The binder covered a mostly helical surface of UPF0342 protein EDD71_105161 from Clostridiaceae, where methionines and other nonpolar side chains lay alongside several charged residues. The binder was a nanobody (VHH), and its structures and binding effects all came from computation rather than experiment.

Target sequence: MSVYDKAHELARALKVAPEVVEYKRALDKIKANEKNKKMVDDFRNKQIEMYKLKMEGKEPSKEQMDAINNLMGIISLNSDIREFLGAEMRFSRLWEDIMKILGDAVDIDLDFGQNK

Starting binder sequence: QVQLQESGGGLVQPGGSLRLSCAASGFLSSGRARGWFRQAPGKEREFVAASNPVLGFTNYADSVKGRFTISTDNAKNTVYLQMNSLNSGDTAVYYCAAQHPGFLLLKDPEFYDYWGQGTQVTVSS

Modelled complex:
Amino acid sequence: MSVYDKAHELARALKVAPEVVEYKRALDKIKANEKNKKMVDDFRNKQIEMYKLKMEGKEPSKEQMDAINNLMGIISLNSDIREFLGAEMRFSRLWEDIMKILGDAVDIDLDFGQNK
Amino acid sequence: QVQLQESGGGLVQPGGSLRLSCAASGFLSSGRARGWFRQAPGKEREFVAASNPVLGFTNYADSVKGRFTISTDNAKNTVYLQMNSLNSGDTAVYYCAAQHPGFLLLKDPEFYDYWGQGTQVTVSS
């Protein structure tokens, strides 16, 4: 049994995993609603800007903080976006768990999702 | 196999203080929001405080503002809750939690994917 045979077995299991299936379904629902798609896009862009500032050793401005706080408040009241964010979180946890299993099995530390 | 463990709970008189600690074992990225929730008997779990290391700000439930302070020690992978001016309404089991990186809905327990076992805080006259 090759490493590639086992990788294909894992891929088949992922295809039917609830975390993957629910994430895809929730994503499709977001994409089908232009208002919700725009809000998720805006949220992601603001997160990217916050990460860029942190990587540059900078602090976000009060205006940037207020904008993302306001958007979080709006998003928290939208059931479809909350469902999507929850599904994304559960998928990301599954993915982290898998990558940790693989990283622990090899000499190379496969470290992702950590801040650097 | 991330595990969160609270400590520092106990019995305290009204007006007293306690400091709760939450140590993480295993791999837990420092980019995760860390939060404290509490649950009194017969009540739903409620948000107390959270710290978002990406945004550099803290958030507190209105009932604890000015009395409680959240802080972190990244070198020890530990978050703290300093609880001052305690009253009987603060009696509860206190849980620490960690959110997945990239989620910023700090007050909502459904967006925290790691939870501690809880530590009892009892305020009695």

CDR3 supplied most of the starting interface, resting against target residues including F43, M72, L85 and M89 and forming salt bridges with target R82. CDR2 met target M50 and M65, while binder R32 in CDR1 paired with target E96. This nanobody was the first working design, and each variant was built from and compared with the working design of the time.

## Variant 1: P101I+D108Q

In CDR3, P101 only grazed target E96, whereas D108 formed a salt bridge with target R82. Replacing both was predicted to weaken binding. The variant could not be placed reliably on the target, so its contacts were unknown. Losing a charge pair, or the proline's restraint on the loop, may have been responsible.

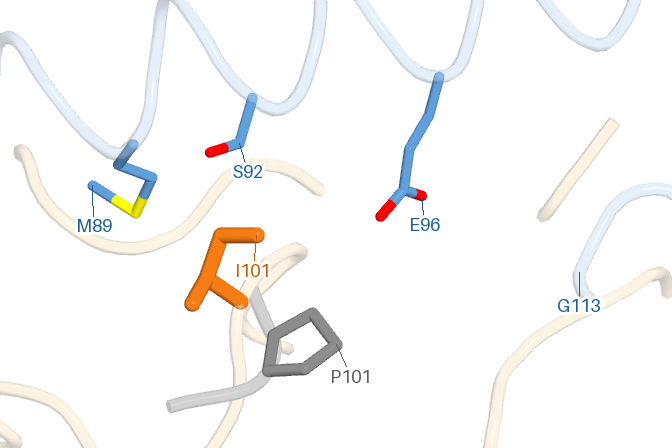
P101I is shown near target M89, S92 and E96, with the old side chain gray, the new one orange and target residues blue. Throughout, dashed lines are the polar contacts of just the one model drawn; the discussion ignores those that don't recur across predictions.

## Variant 2: H100R+L105Y

Binder H100 lay against target M89 and S92, and L105, also in CDR3, touched target M72. Predicted affinity decreased, and no dependable binding geometry emerged. Arginine may have been unwelcome near target R90 and R93, but the effects of the two edits could not be separated.

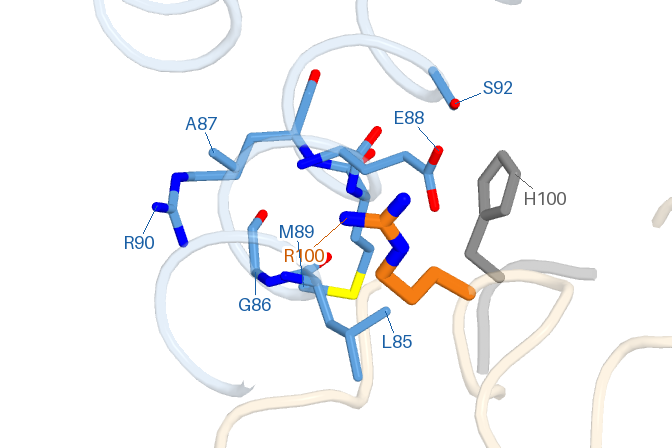
H100R is shown near target M89, R90 and S92, with the variant superimposed on the earlier design's pose.

## Variant 3: V54E+F57L

In CDR2, V54 made marginal contact with target K54, and F57 rested on target M65. The edits were predicted to strengthen binding, and the variant became the working design.

Binder L57 met target M50 and I68, while E54 only brushed target Y51 and K54. Binder T58 gained a backbone hydrogen bond to target N69, and binder L106 reached target M72. The smaller leucine may have let the loop settle, and glutamate may have added attraction to the nearby lysine.

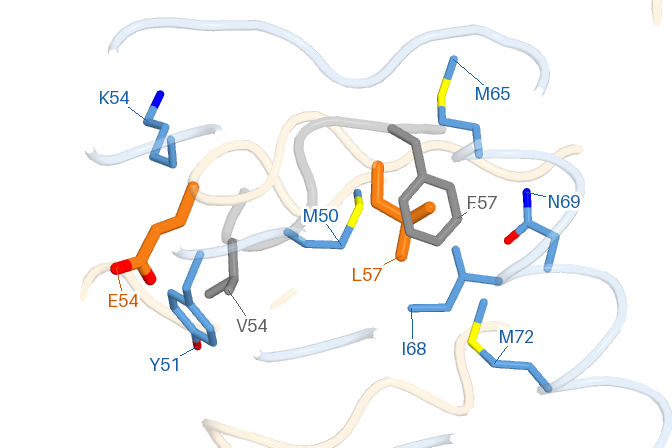
V54E+F57L is shown with target M50, K54, M65 and I68, with the old binder superimposed on the new pose.

## Variant 4: L55I+K107I

L55 in CDR2 touched target M50 and Y51, while K107 in CDR3 had no consistent partner. Predicted affinity increased, and both edits were carried forward.

Binder I55 kept the same neighbors, I107 settled against target M72 and S76, and binder L105 gained contact with target F43. Exchanging a flexible, charged side chain for a nonpolar one beside methionine seemed the likelier source of the gain, although neither edit was tested alone.

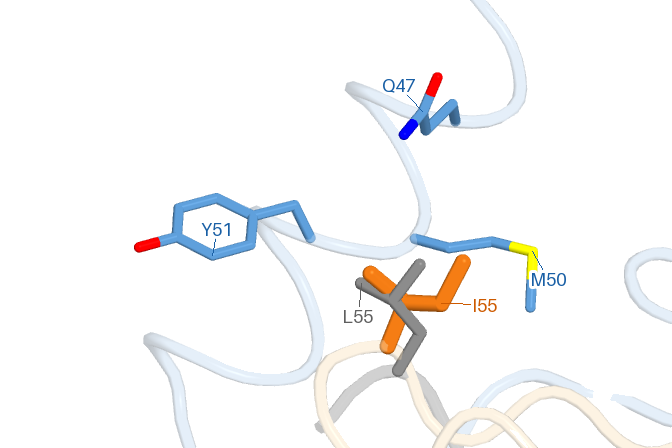
L55I appears beside target Q47, M50 and Y51.

## Variant 5: L57P+L105R

Binder L57 contacted target M50 and I68, and binder L105 sat in a largely nonpolar patch formed by target F43, I75, S76 and L85. This pair was predicted to weaken binding greatly. No reliable complex was obtained. Proline may have distorted CDR2, and arginine would have brought a positive charge into the patch, close to target R82.

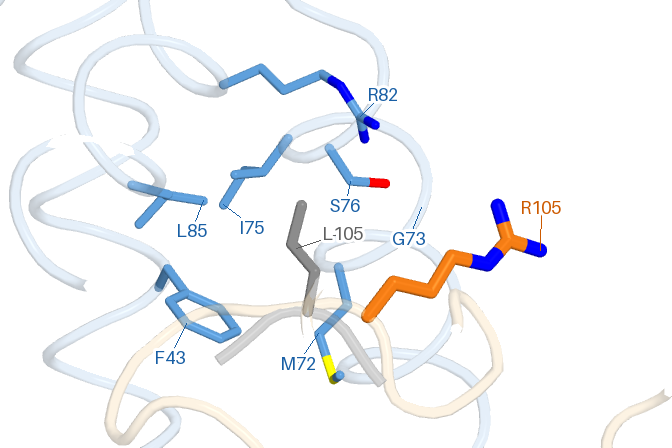
L105R is shown among target F43, I75, S76, R82 and L85.

## Variant 6: N59Q+Y112D

N59 in CDR2 lay against target N69 and hydrogen-bonded to it, while Y112 in CDR3 made no lasting target contact. Predicted affinity decreased sharply, and the binder's placement was uncertain. The longer glutamine may have fitted poorly, or the tyrosine may have supported the shape of CDR3 from within the nanobody.

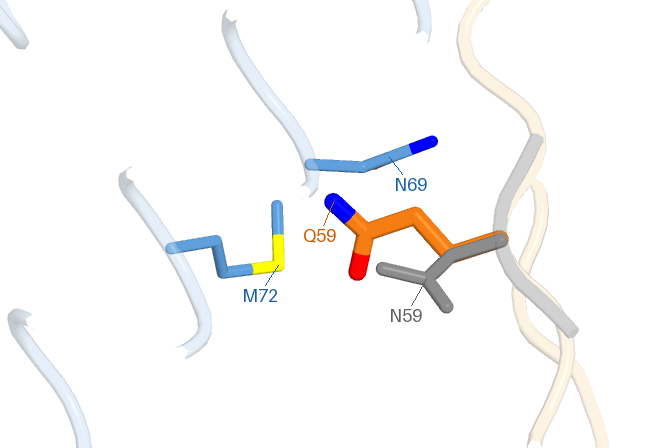
N59Q is shown with target N69 and M72, with the variant overlaid on the earlier design's pose.

## Variant 7: L57G+L105H

These edits replaced the leucine facing target M50 and I68 and the leucine facing target F43, I75, S76 and L85. A large decrease in predicted affinity followed, without a trustworthy structure. Glycine removed a side chain and histidine was more polar than leucine, so both sites plausibly lost hydrophobic contact.

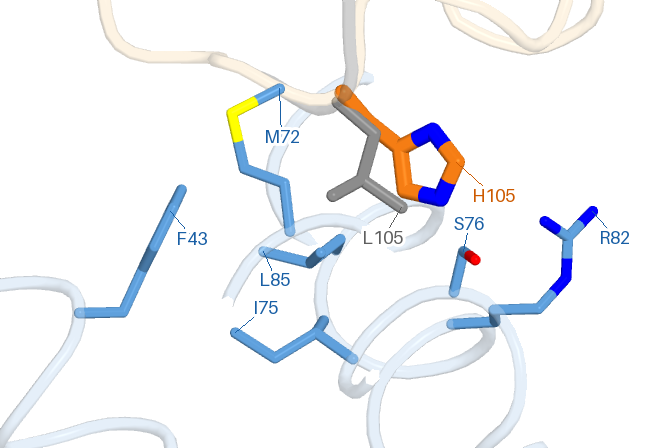
L105H appears with target F43, I75, S76 and L85.

## Variant 8: Q99G+L105Y

Q99 in CDR3 had no stable contact with the target, while L105 occupied the patch of target F43, I75, S76 and L85. The combination was predicted to strengthen binding and became the working design.

Y105 kept the leucine's partners and added target M72. Binder E54 shifted from target Y51 to K54, and binder F103 gained contacts with target M89 and S92. Binder L57 lost target M50, and N59 lost its hydrogen bond to target N69. The uncharged aromatic ring probably covered the patch more fully, although glycine may also have helped the loop adjust. The decrease in variant 2, which shared L105Y, may therefore have reflected H100R or the different surrounding sequence.

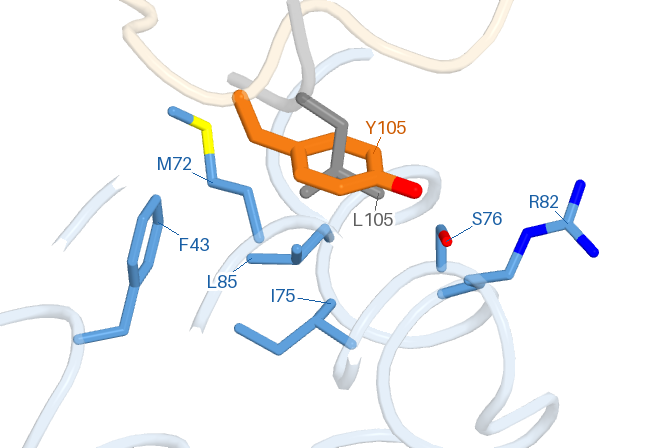
L105Y is shown among target F43, M72, I75, S76 and L85.

## Variant 9: N59L+Y105W

Binder N59 rested on target N69, and Y105 spanned target F43, M72, I75, S76 and L85. Predicted affinity decreased markedly.

W105 retained those partners and added target R82, while L59 moved to target M72. Binder F111 gained target G86, but L57 lost target I68 and I107 lost target M72. The bulkier ring or the new leucine may have displaced neighboring side chains, at a cost the added contacts did not repay.

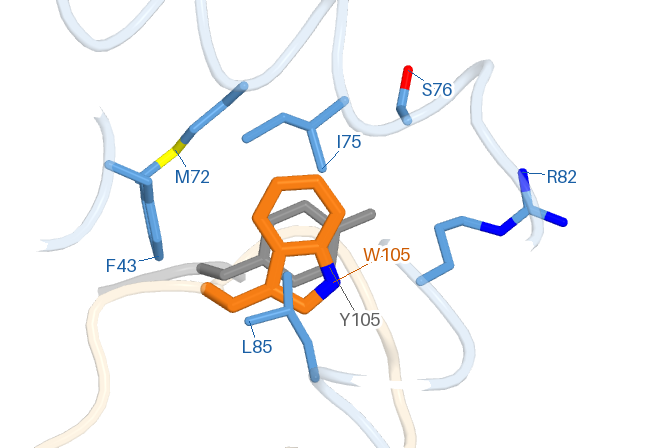
Y105W appears with target F43, M72, R82 and L85.

## Variant 10: F103G+I107L

In CDR3, F103 lay across target E88, M89 and S92, and I107 touched target M72 and S76. The edits were predicted to weaken binding substantially.

G103 made no persistent contact, and L107 kept only target M72. Binder I55 and L104 both lost target Y51, although N59 regained its hydrogen bond to target N69. Removing the phenyl ring was probably the greater cost, since it uncovered target surface and may have loosened the loop.

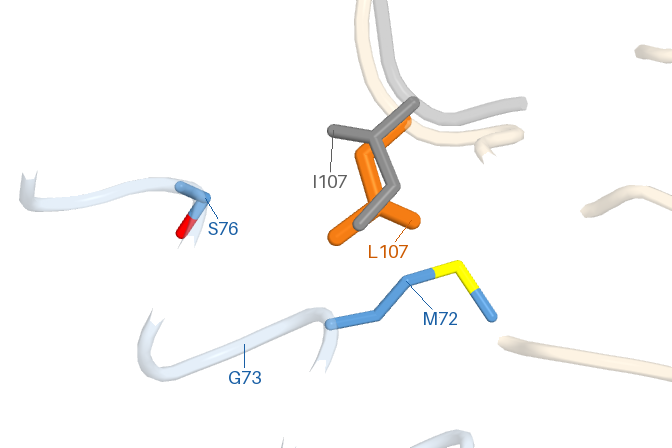
I107L is shown beside target M72, G73 and S76.

## Variant 11: F103Q+E110W

Binder F103 covered target E88, M89 and S92, while E110, further along CDR3, formed a salt bridge with target R90. Predicted affinity decreased steeply, and no reliable arrangement of the complex was found. Polar glutamine was probably a poor substitute for a ring against methionine, and tryptophan could not preserve the charge pair.

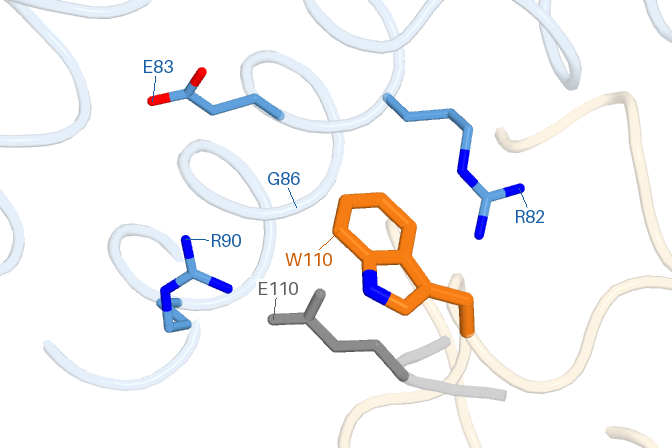
E110W appears near target R82, E83, G86 and R90.

## Variant 12: L104I+Y105I

L104 in CDR3 contacted target Q47, M50 and Y51, and its neighbor Y105 filled the patch around target F43. Placing isoleucine at both positions was predicted to weaken binding considerably.

I104 only skimmed target F43, Q47 and M72, and I105 no longer reached target I75 or S76. CDR2 reverted to several earlier contacts, and binder H100 lost a hydrogen bond to target E96. Isoleucine, which branches next to the backbone, may have lacked the shape and reach for these sites despite being hydrophobic.

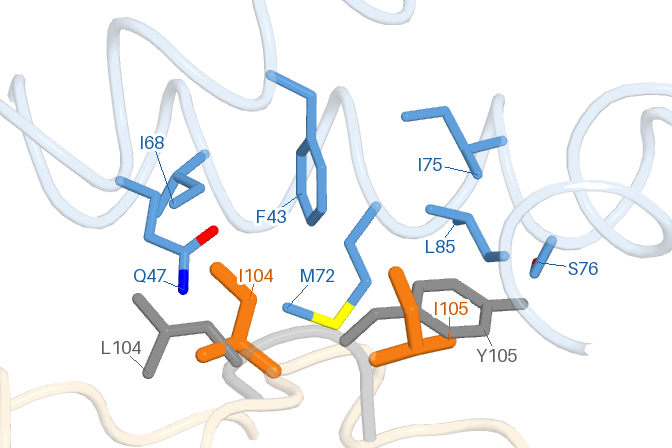
L104I+Y105I is shown with target F43, Q47, M72, I75 and L85.

## Variant 13: L104H+D113Y

Binder L104 lay against target Q47, M50 and Y51, and D113, near the end of CDR3, formed a salt bridge with target R93. The decrease in predicted affinity was large. New contacts could not be assigned with confidence, but a polar ring in place of leucine and the loss of the acidic group were both plausible causes.

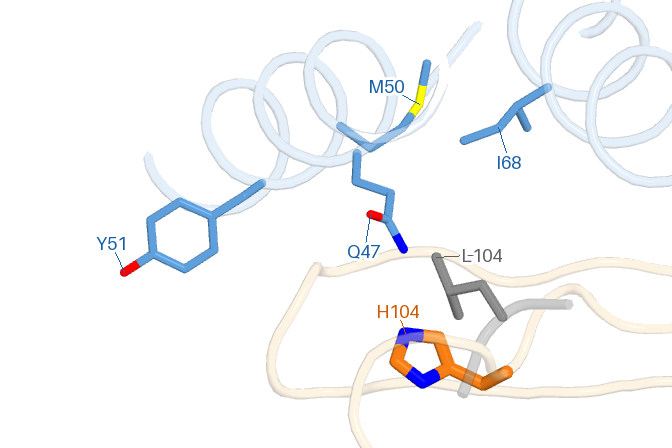
L104H appears among target Q47, M50, Y51 and I68.

## Variant 14: Y105G+D113N

Binder Y105 touched target F43, M72, I75, S76 and L85, while D113 paired with target R93. These edits were predicted to weaken binding severely, and the binder's position was left unresolved. Glycine presumably left the nonpolar patch empty, and asparagine kept the size of aspartate without the charge needed for a salt bridge.

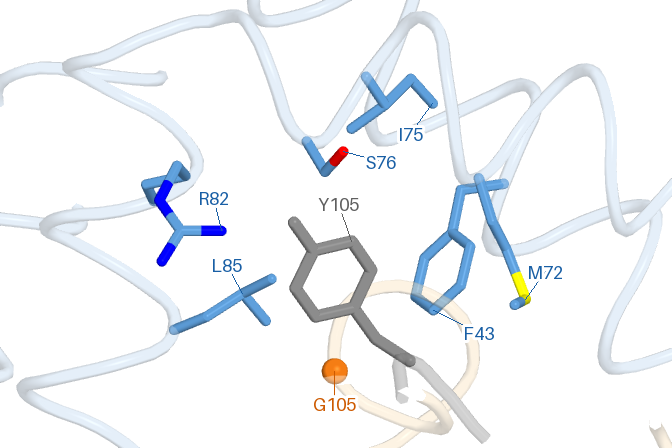
Y105G is shown with target F43, M72, I75, S76 and L85.

## Variant 15: I55M+L104G

Binder I55 and L104 both touched target Y51, and L104 also met target Q47 and M50. Predicted affinity decreased greatly.

M55 made only glancing contact with target Q47, M50 and Y51, as did G104 with target F43, Q47 and M72. Binder L57 lost target M65, and gains by binder L106 and F111 at target M72 and G86 did not compensate. The flexible methionine apparently could not make up for the missing leucine side chain.

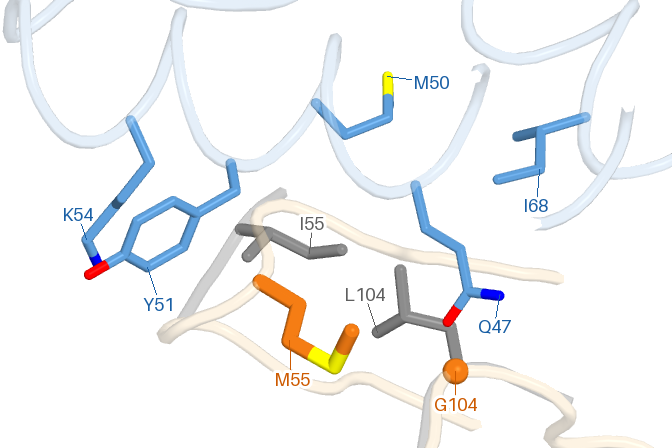
I55M+L104G appears beside target Q47, M50, Y51, K54 and I68.

## The resulting design and the target's preferences

Variant 8 was the best design overall. It carried V54E+L55I+F57L+Q99G+L105Y+K107I, had a confidently modelled interface, and was predicted to bind far more strongly than the starting nanobody.

Final binder sequence: QVQLQESGGGLVQPGGSLRLSCAASGFLSSGRARGWFRQAPGKEREFVAASNPEIGLTNYADSVKGRFTISTDNAKNTVYLQMNSLNSGDTAVYYCAAGHPGFLYLIDPEFYDYWGQGTQVTVSS

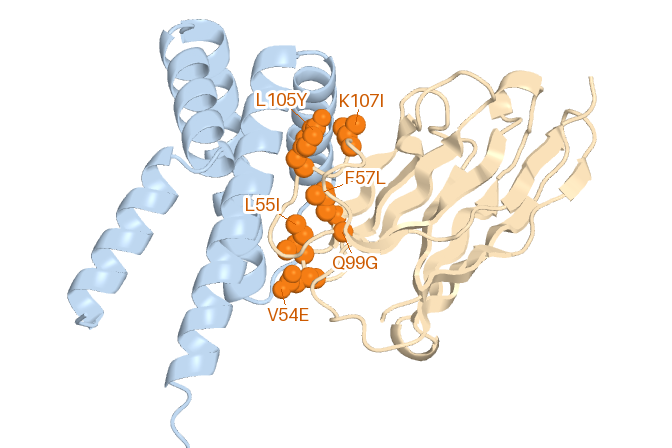
The final complex is shown with the target pale blue, the binder pale orange and the side chains that differ from the start as orange spheres.

Because edits came in pairs, preferences at single positions remained inferences. The predictions favored a closely fitted hydrophobic center in CDR3: phenylalanine at 103 against target M89, leucine at 104 against target M50 and Y51, tyrosine at 105 across target F43, M72, I75 and L85, and isoleucine at 107 beside target M72 and S76. In CDR2, they favored branched nonpolar side chains at 55, against target Y51, and at 57, against target M65 and I68, with binder T58 and N59 meeting target N69.

Around this center, the favored design matched the target's charges, with binder E54, D108, E110 and D113 paired with target K54, R82, R90 and R93, respectively, and binder H100 hydrogen-bonded to target E96. The predictions disfavored variants that removed the CDR3 acids, cut contacting side chains back to glycine, or put arginine, histidine or glutamine into positions 103 to 105. They also appeared to favor fit over sheer bulk or hydrophobicity, since variants with tryptophan or isoleucine at 105 had much lower predicted affinity than the design with tyrosine.